The starting design is a 118-residue nanobody (VHH) modelled against a Rap1a immunity protein domain-containing protein from Pseudomonas. All structures and outcomes described here come from computation, and none has been measured in an experiment.

Target sequence: MKAWIGAVALAGMASGNAMAVDGNQLLGWCKAALRTTDGMDKGTPTFGTGYCMATVSSVMDIVYGIGDELPQKYRACPPSVGISYAQGIRIVVKYLEDNPKTLQLESTVLTMAALRAAYPCTK

Starting nanobody: QVQLQESGGGLVQPGGSLRLSCAASGSLSGNYNVGWYRQVPGKERELVATISRRGRTDFADSARGRFTISRGNAKNTVYLQMNNLKPEDTAVYYCWSFRFSLDGEQTWGQGTQVTVSS

In silico complex, binder last:
């Protein structure tokens, strides 16, 4: 009975303190994901590589799908033909490495910032 | 890996129209951008038009306003409607697809000749 009460309390406390993934975590996870895509790491996929893939591909899907409906200051203009998800991940990694002062920011914000930096809109 | 086959090319007088069709061996819905390139002999292929997996279209400046691109009711077909054709539109036209995936896969059709001359 007492062990059950302790488990319930811990679960309740955890629900209020979930932290968003930041650029530090995203950078490490996306570098691991690139090792997998380059064939250098044939090991089991991790949560981190899955998170990187899902985050980058989802932001890219929004950009290619409805990005022209975003306010101009948030818009990215990648090649209309498309870029691979691996290319998107390379863009994110380079941006994060080049901008260490931003790494405390949330992962989806940094992913979008990386795409905008690589593919600025001139229109 | 889809295979692409173009049709609808031919000889047309200036000011005329042609409709190019691209048929794929499988569905182009969901995760493909599809488009048309053209190539004049001795020059690099140039993008003419794209239609995204979600229906957003984009055009080269030389085509904007004269050409339209659409997906057919069948999920494996894309059309290029070319109106007000000019001699400078003479080229081999290639259907092209890009599959959104980890590595990204491009596929090209065999090409169809479009000739605009009086």
């Amino acid at each position: 009975m007492k062990a059950w009460i302790g488990a319930v309390a811990l679960a309740g406390m955890a629900s209020g303190n979930a932290m968003a993934v930041d650029g530090n975590q995203l950078l490490g996870w996306c570098k691991a994901a690139l090792r997998t895509t380059d064939g250098m790491d044939k090991g089991t996929p991790t949560f981190g590589t899955g998170y990187c893939m899902a985050t980058v591909s989802s932001v890219m899907d929004i950009v290619y799908g409805i990005g022209d409906e975003l306010p101009q200051k948030y818009r990215a203009c990648p090649p209309s033909v498309g870029i691979s998800y691996a290319q998107g991940i390379r863009i994110v990694v380079k941006y994060l490495e080049d901008n260490p002062k931003t790494l405390q920011l949330e992962s989806t914000v940094l992913t979008m910032a990386a795409l905008r930096a690589a593919y600025p809109c001139t229109k | 890996q889809v295979q692409l086959q173009e049709s609808g090319g031919g000889l047309v007088q200036p000011g005329g129209s042609l409709r190019l069709s691209c048929a794929a061996s499988g569905s182009l819905s969901g995760n493909y951008n599809v488009g048309w390139y053209r190539q004049v002999p001795g020059k690099e292929r140039e993008l003419v038009a794209t239609i995204s997996r979600r229906g957003r279209t984009d055009f080269a400046d030389s085509a904007r306003g004269r050409f339209t691109i659409s997906r057919g009711n069948a999920k494996n077909t894309v059309y290029l409607q070319m109106n007000n054709l000019k001699p400078e539109d003479t080229a081999v036209y290639y259907c092209w697809s890009f599959r959104f995936s980890l590595d990204g896969e491009q596929t090209w059709g065999q090409g169809t000749q479009v000739t605009v001359s009086s």

Residues are numbered sequentially along each chain, not by an antibody scheme. The nanobody's CDR3 lies along the target from Val81 to Ala86, with binder residues Trp96, Phe98, Phe100 and Leu102 supplying nonpolar contacts. In CDR2, Arg53 forms a salt bridge with target Asp61, while Arg54 and Arg56 rest further along the same helix. Binder Asn33, Leu47 and Asp58 meet the target loop at Ser80 and Val81. Each variant is built on the best design so far, called the current lead.

## Variant 1: L102F/G104D

In CDR3, Leu102 sits against target Thr37, Met53 and Ala86, and Gly104 grazes target Ser84. With phenylalanine and aspartate in their places, computed binding goes down sharply. The variant has no reliably predicted placement, so its contacts cannot be read. Either the rigid ring or the new charged side chain may fit poorly.

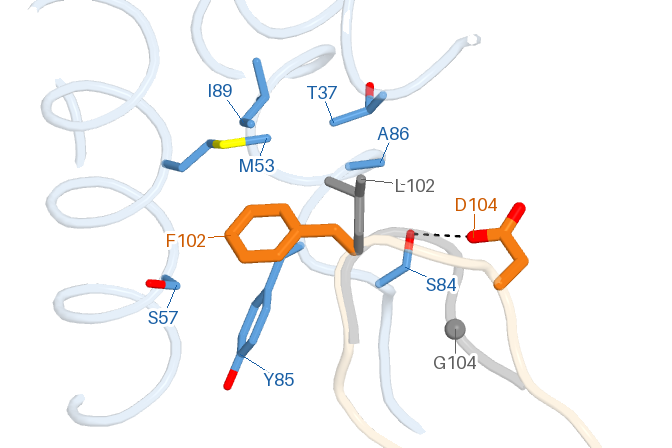
L102F/G104D near target Thr37, Met53, Ser84 and Ala86, with old side chains gray, new ones orange and target residues blue. The close-ups each come from a single predicted structure, whose polar contacts are dashed; a bond that most other predictions lack is treated as absent in the text.

## Variant 2: L102M/D103R

Leu102 now becomes methionine, and neighbouring Asp103, in faint contact with target Ser84, becomes arginine. Computed binding goes up, making this the current lead. Met102 keeps leucine's partners and its backbone hydrogen bond to target Ala86, and also reaches target Tyr85 and Ile89. Arg103 only brushes the surface, while binder Thr50 gains contact with target Ser80. Flexible methionine may fill this largely nonpolar patch better, although the charge reversal could also contribute.

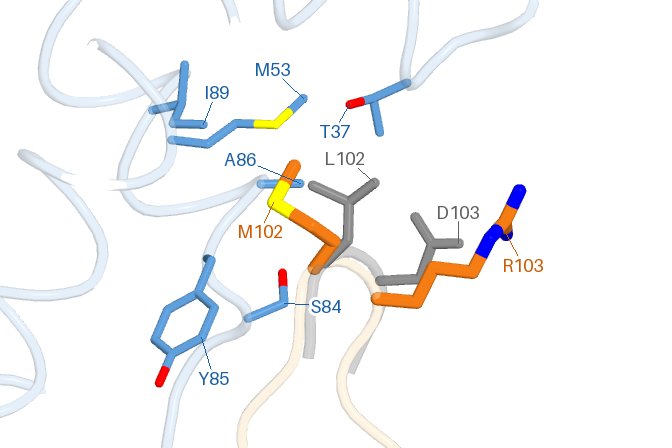
L102M/D103R among target Thr37, Met53, Ser84, Tyr85 and Ile89.

## Variant 3: N33Y/G104N

Tyrosine replaces CDR1's Asn33, which hydrogen-bonds to the backbone of target Ser80, and asparagine replaces Gly104 beside target Ser84. The result is a large drop in computed binding, and neither mutation is kept. No trustworthy arrangement of the complex emerges. Both mutations add bulk, so crowding at either site is plausible.

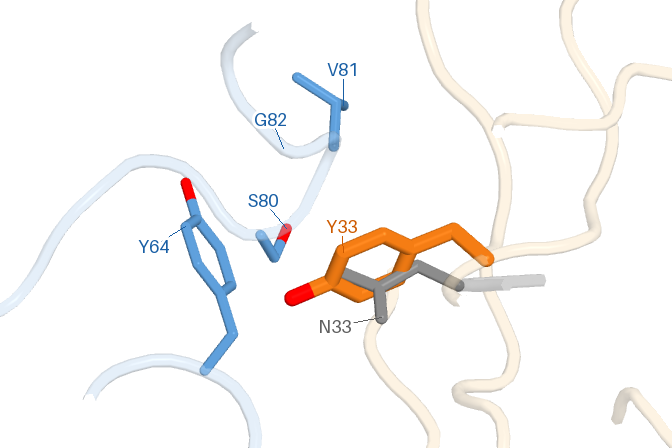
N33Y beside target Tyr64, Ser80, Val81 and Gly82.

## Variant 4: F100Y/M102I

Phe100, which lies against target Tyr64, Gly82 and Tyr85, gains a hydroxyl, while isoleucine takes Met102's place in the nonpolar patch. Computed binding goes down, so the current lead stands. Tyr100 retains the ring's contacts, but Ile102 loses target Met53 and Ile89. The shorter, branched side chain is a likely cause, though the hydroxyl's effect cannot be separated from it.

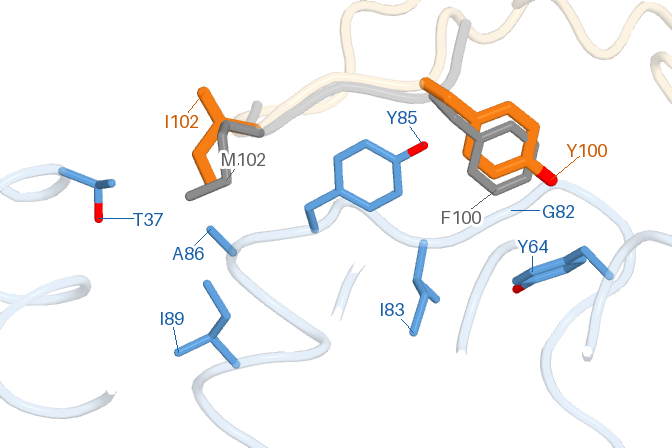
F100Y/M102I with target Thr37, Tyr64, Tyr85 and Ile89.

## Variant 5: R56P

Arg56 in CDR2 leans on target Asp68 and is changed to proline. Computed binding holds about level, and the mutation is not carried forward. Pro56 only skims target Tyr64, Gly65 and Asp68. Despite the opposite charges, the arginine's contact with that aspartate seems to be worth little.

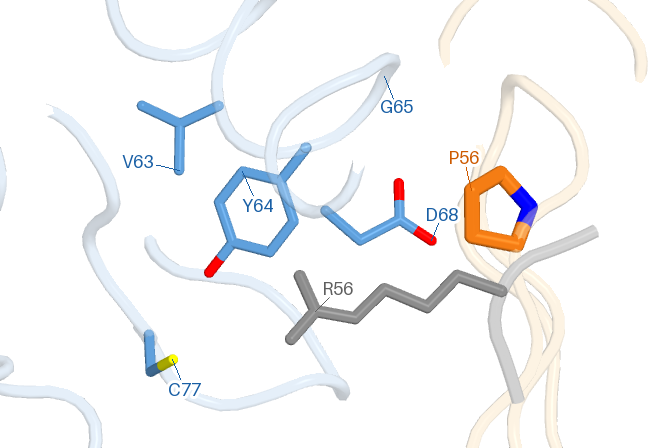
R56P near target Tyr64, Gly65 and Asp68.

## Variant 6: F98R

Phe98 in CDR3 covers Gly82 and Ile83 of the target loop. Swapping it for arginine leaves computed binding essentially unchanged, and phenylalanine stays. Arg98 still meets target Gly82 and hydrogen-bonds to the backbone of target Val81, while binder Phe100 loses its own contact with that glycine. The new polar bond may offset the lost nonpolar contact.

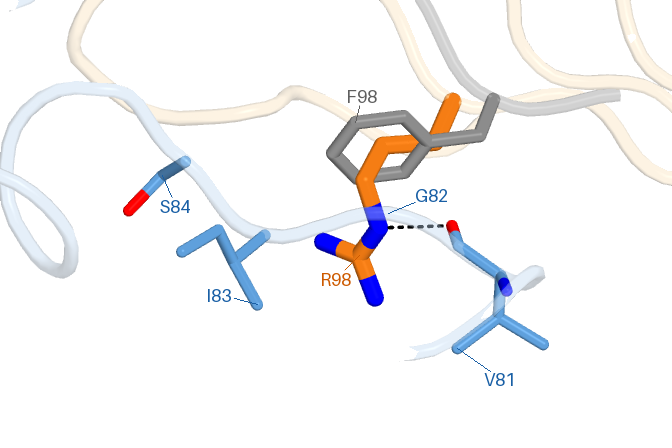
F98R along the target loop from Val81 to Ser84.

## Variant 7: F98L/G104Q

Leucine replaces Phe98 over target Gly82 and Ile83, and glutamine replaces Gly104 next to target Ser84. Computed binding falls steeply, and the pair is discarded. The modelled placement is too uncertain to interpret. Three variants that replace Gly104 have now behaved this way, suggesting that CDR3 needs glycine's small size or backbone freedom there, although each carries a second mutation.

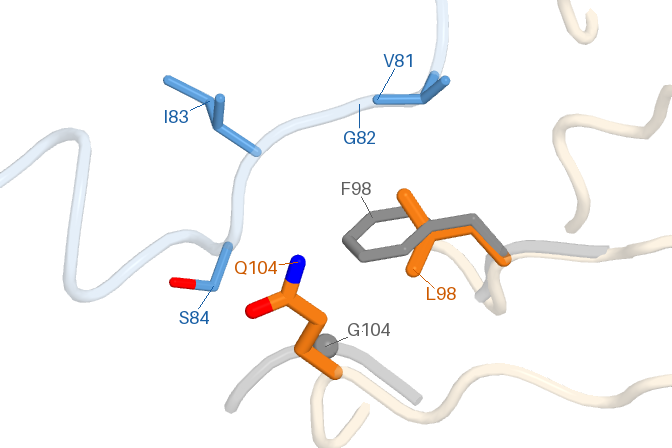
F98L/G104Q overlaid on the current lead's pose, with target Val81 through Ser84.

## Variant 8: F98S

Here Phe98 alone changes, trading its ring over target Gly82 and Ile83 for a small serine. Computed binding goes down, and the current lead is retained. Ser98 scarcely reaches target Val81, and binder Thr50 and Phe100 lose contacts with the same loop. Since arginine is tolerated, this position probably needs enough length to cover the loop more than it needs a ring.

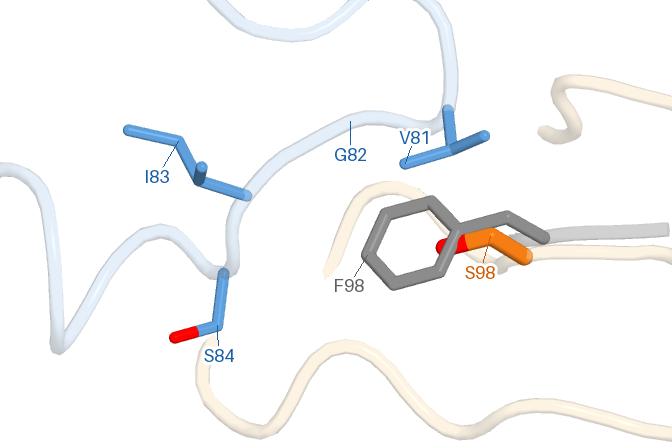
F98S facing target Val81, Gly82 and Ile83.

## Variant 9: R103S

Arg103, in light contact with target Thr37 and Ser84, is shortened to serine. There is no real change in computed binding, and arginine remains. Ser103 keeps just a glancing contact with target Ser84. The gain in variant 2 therefore probably comes from methionine, from removing aspartate, or from both, with little owed to arginine itself.

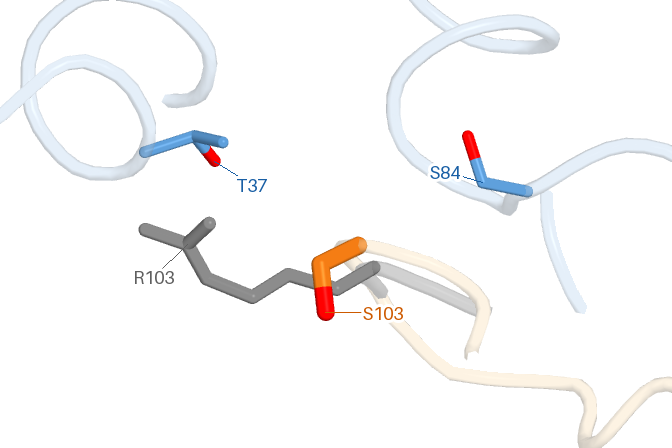
R103S near target Thr37 and Ser84.

## Variant 10: M102R

Met102 contacts target Thr37, Met53, Tyr85, Ala86 and Ile89. Putting arginine there sends computed binding down, so methionine stays. Arg102 preserves the backbone hydrogen bond and still lies against target Thr37 and Met53, but no longer fits closely against the rest. Length alone appears insufficient, perhaps because a charged tip is costly to bury in this patch.

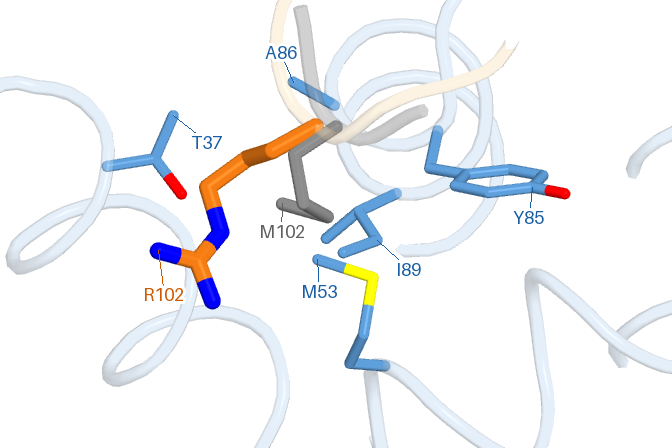
M102R amid target Thr37, Met53, Tyr85, Ala86 and Ile89.

## Variant 11: N31Q/F100L

Asn31 in CDR1, which has no stable target contact, becomes glutamine, and Phe100, against target Tyr64, Gly82 and Tyr85, becomes leucine. Computed binding declines, and both are set aside. Gln31 remains uninvolved, while Leu100 keeps the tyrosines but loses the glycine. The salt bridge from binder Arg53 to target Asp61 also disappears. Losing the ring is the likelier explanation, though this pair does not isolate it.

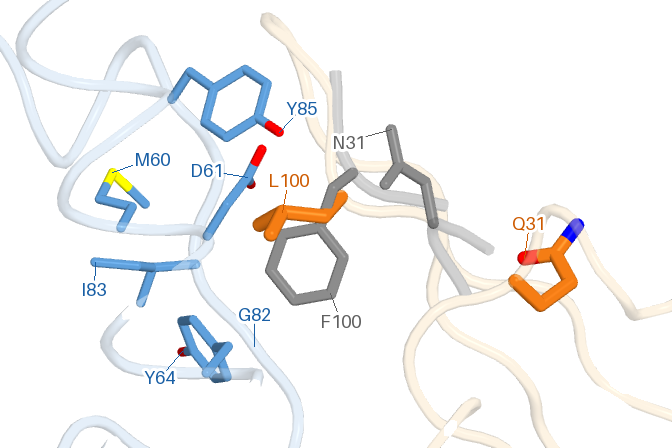
N31Q/F100L with target Asp61, Tyr64, Gly82 and Tyr85.

## Variant 12: R53H/F100W

Histidine replaces Arg53, the salt-bridge partner of target Asp61, and tryptophan replaces Phe100 beside the two target tyrosines. Computed binding stays about the same, leaving the current lead in place. His53 hydrogen-bonds to target Asp61, and Trp100 adds target Met60 to the ring's existing partners. Both mutations may be neutral, or a larger ring may compensate for the missing salt bridge.

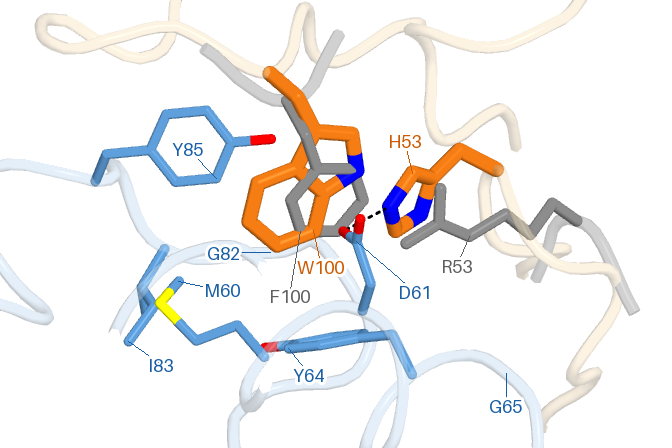
R53H/F100W beside target Met60, Asp61, Tyr64 and Tyr85.

## Variant 13: R56S

Arg56, resting on target Asp68, is changed to serine. Computed binding hardly moves, and the mutation is not adopted. Ser56 makes only marginal contact with that aspartate. Together with the proline result, this suggests a tolerant position where the long, charged side chain is dispensable.

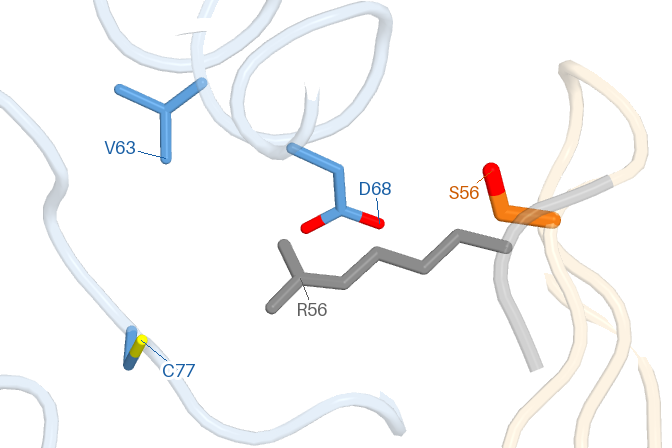
R56S near target Val63, Asp68 and Cys77.

## Variant 14: S52G

Ser52 in CDR2 just grazes target Tyr64, and glycine removes its side chain. Computed binding rises, and S52G joins the current lead. Gly52 has no lasting contact with the target, so the contacts do not explain the gain. Extra room or backbone flexibility might help CDR2 settle against the helix.

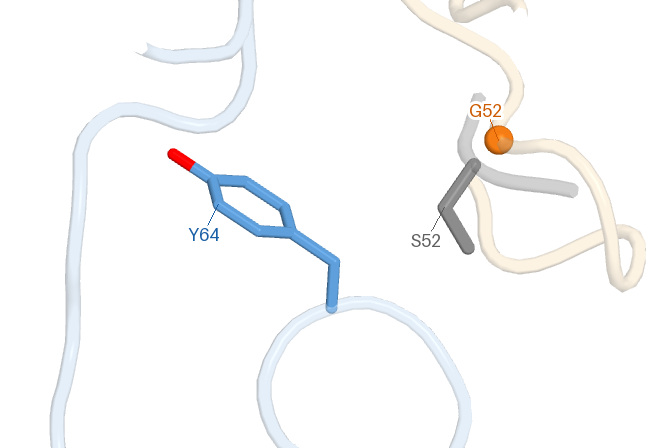
S52G next to target Tyr64.

## Variant 15: F100I

Phe100, still against target Tyr64, Gly82 and Tyr85, becomes isoleucine. Computed binding goes far down, and phenylalanine is kept. Of those partners Ile100 retains only Tyr85, and new loop contacts from binder Asn33 and Phe98 do not make up the difference. A broad aromatic face apparently spans this site in a way that a branched aliphatic group cannot.

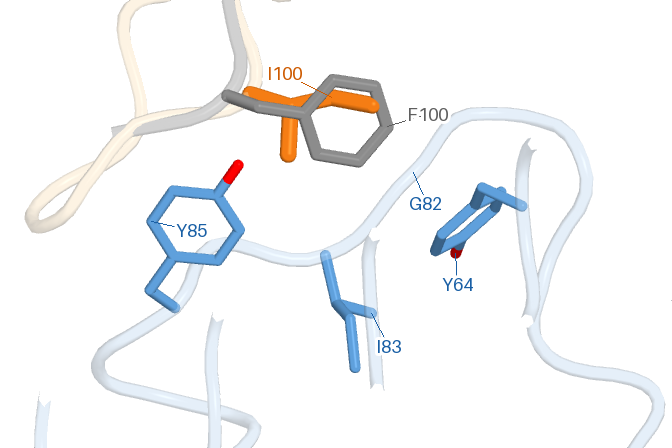
F100I among target Tyr64, Gly82 and Tyr85.

## Variant 16: N33I

Isoleucine replaces Asn33, whose side chain hydrogen-bonds to the backbone of target Ser80. Computed binding goes up, and this variant becomes the current lead. Ile33 rests against target Tyr64. CDR2 also engages the helix more fully: Arg53 contacts target Tyr64 and Gly65, and Arg56 hydrogen-bonds to that tyrosine's backbone. A compact nonpolar group beside the ring, with these accompanying contacts, seems to outweigh the original hydrogen bond.

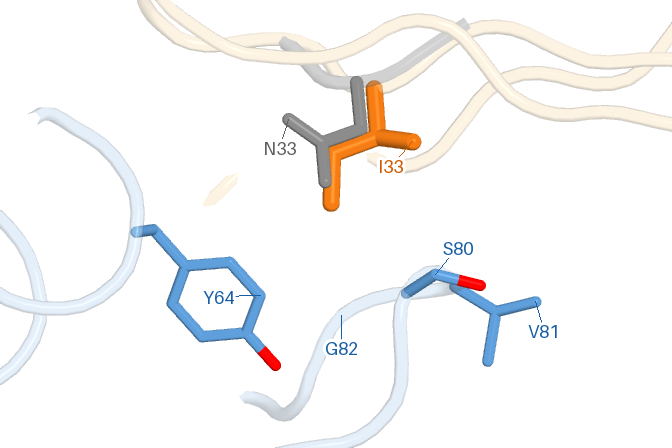
N33I with target Tyr64, Ser80 and Val81.

## Variant 17: S101G

Ser101 in CDR3, whose backbone hydrogen-bonds to that of target Tyr85, becomes glycine. Computed binding drops heavily, so serine stays. The backbone bond survives, but binder Arg53 and Arg56 lose their contacts with target Tyr64. The local contacts do not account for so large a loss. Glycine may leave this stretch too flexible, making its bound shape more costly to adopt.

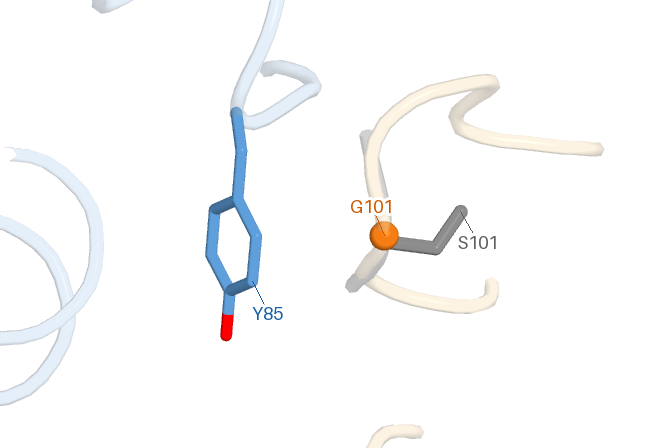
S101G alongside target Tyr85.

## Variant 18: D58H/M102Y

Asp58 in CDR2, hydrogen-bonded to target Ser80, becomes histidine, and Met102, in the patch around target Met53 and Ile89, becomes tyrosine. Computed binding is roughly unchanged, and neither mutation is taken up. His58 touches target Ser80 without the hydrogen bond. Tyr102 gives up target Tyr85 and Ile89 but reaches target Asp38 and hydrogen-bonds to it, so gains and losses may cancel.

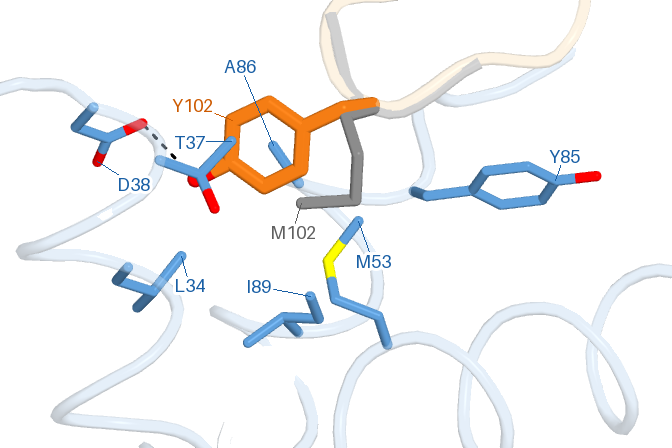
M102Y near target Thr37, Asp38, Met53 and Ala86.

## The resulting design and what the predictions favor

The best design overall is variant 16, carrying N33I/S52G/L102M/D103R. Its computed binding is far above that of the start, and its interface is predicted with confidence.

Final nanobody: QVQLQESGGGLVQPGGSLRLSCAASGSLSGNYIVGWYRQVPGKERELVATIGRRGRTDFADSARGRFTISRGNAKNTVYLQMNNLKPEDTAVYYCWSFRFSMRGEQTWGQGTQVTVSS

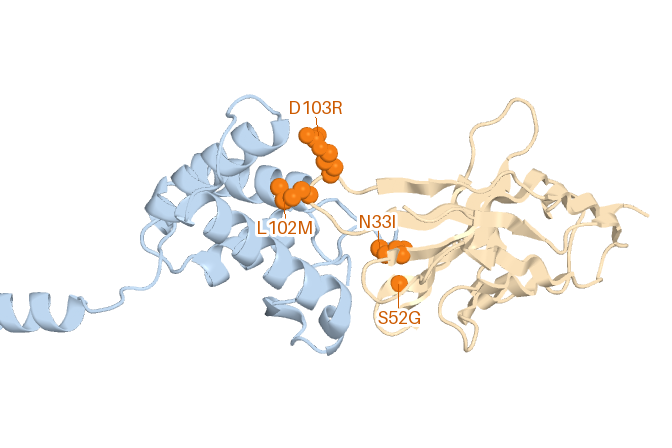
The whole final complex, with the target pale blue, the binder pale orange and side chains that differ from the start as orange spheres.

The predictions favor a CDR3 that pairs its backbone with target Tyr85 and Ala86 and covers the surrounding nonpolar surface. Binder position 100 does best with an aromatic ring against target Tyr64 and Tyr85, and position 98 with a side chain long enough to cover target Gly82. At binder position 102, methionine reaches across the patch from target Met53 to Ile89, while tyrosine is tolerated alongside D58H.

Near target Tyr64, computed binding benefits from isoleucine at binder position 33 and glycine at 52. Binder position 53 supplies a polar partner for target Asp61, whereas positions 56 and 103 accept the substitutions tried.

On the binder, the predictions argue against serine at 98, branched aliphatic residues at 100, arginine at 102 and glycine at 101. They also favor leaving Gly104 alone, although that evidence comes entirely from paired mutations.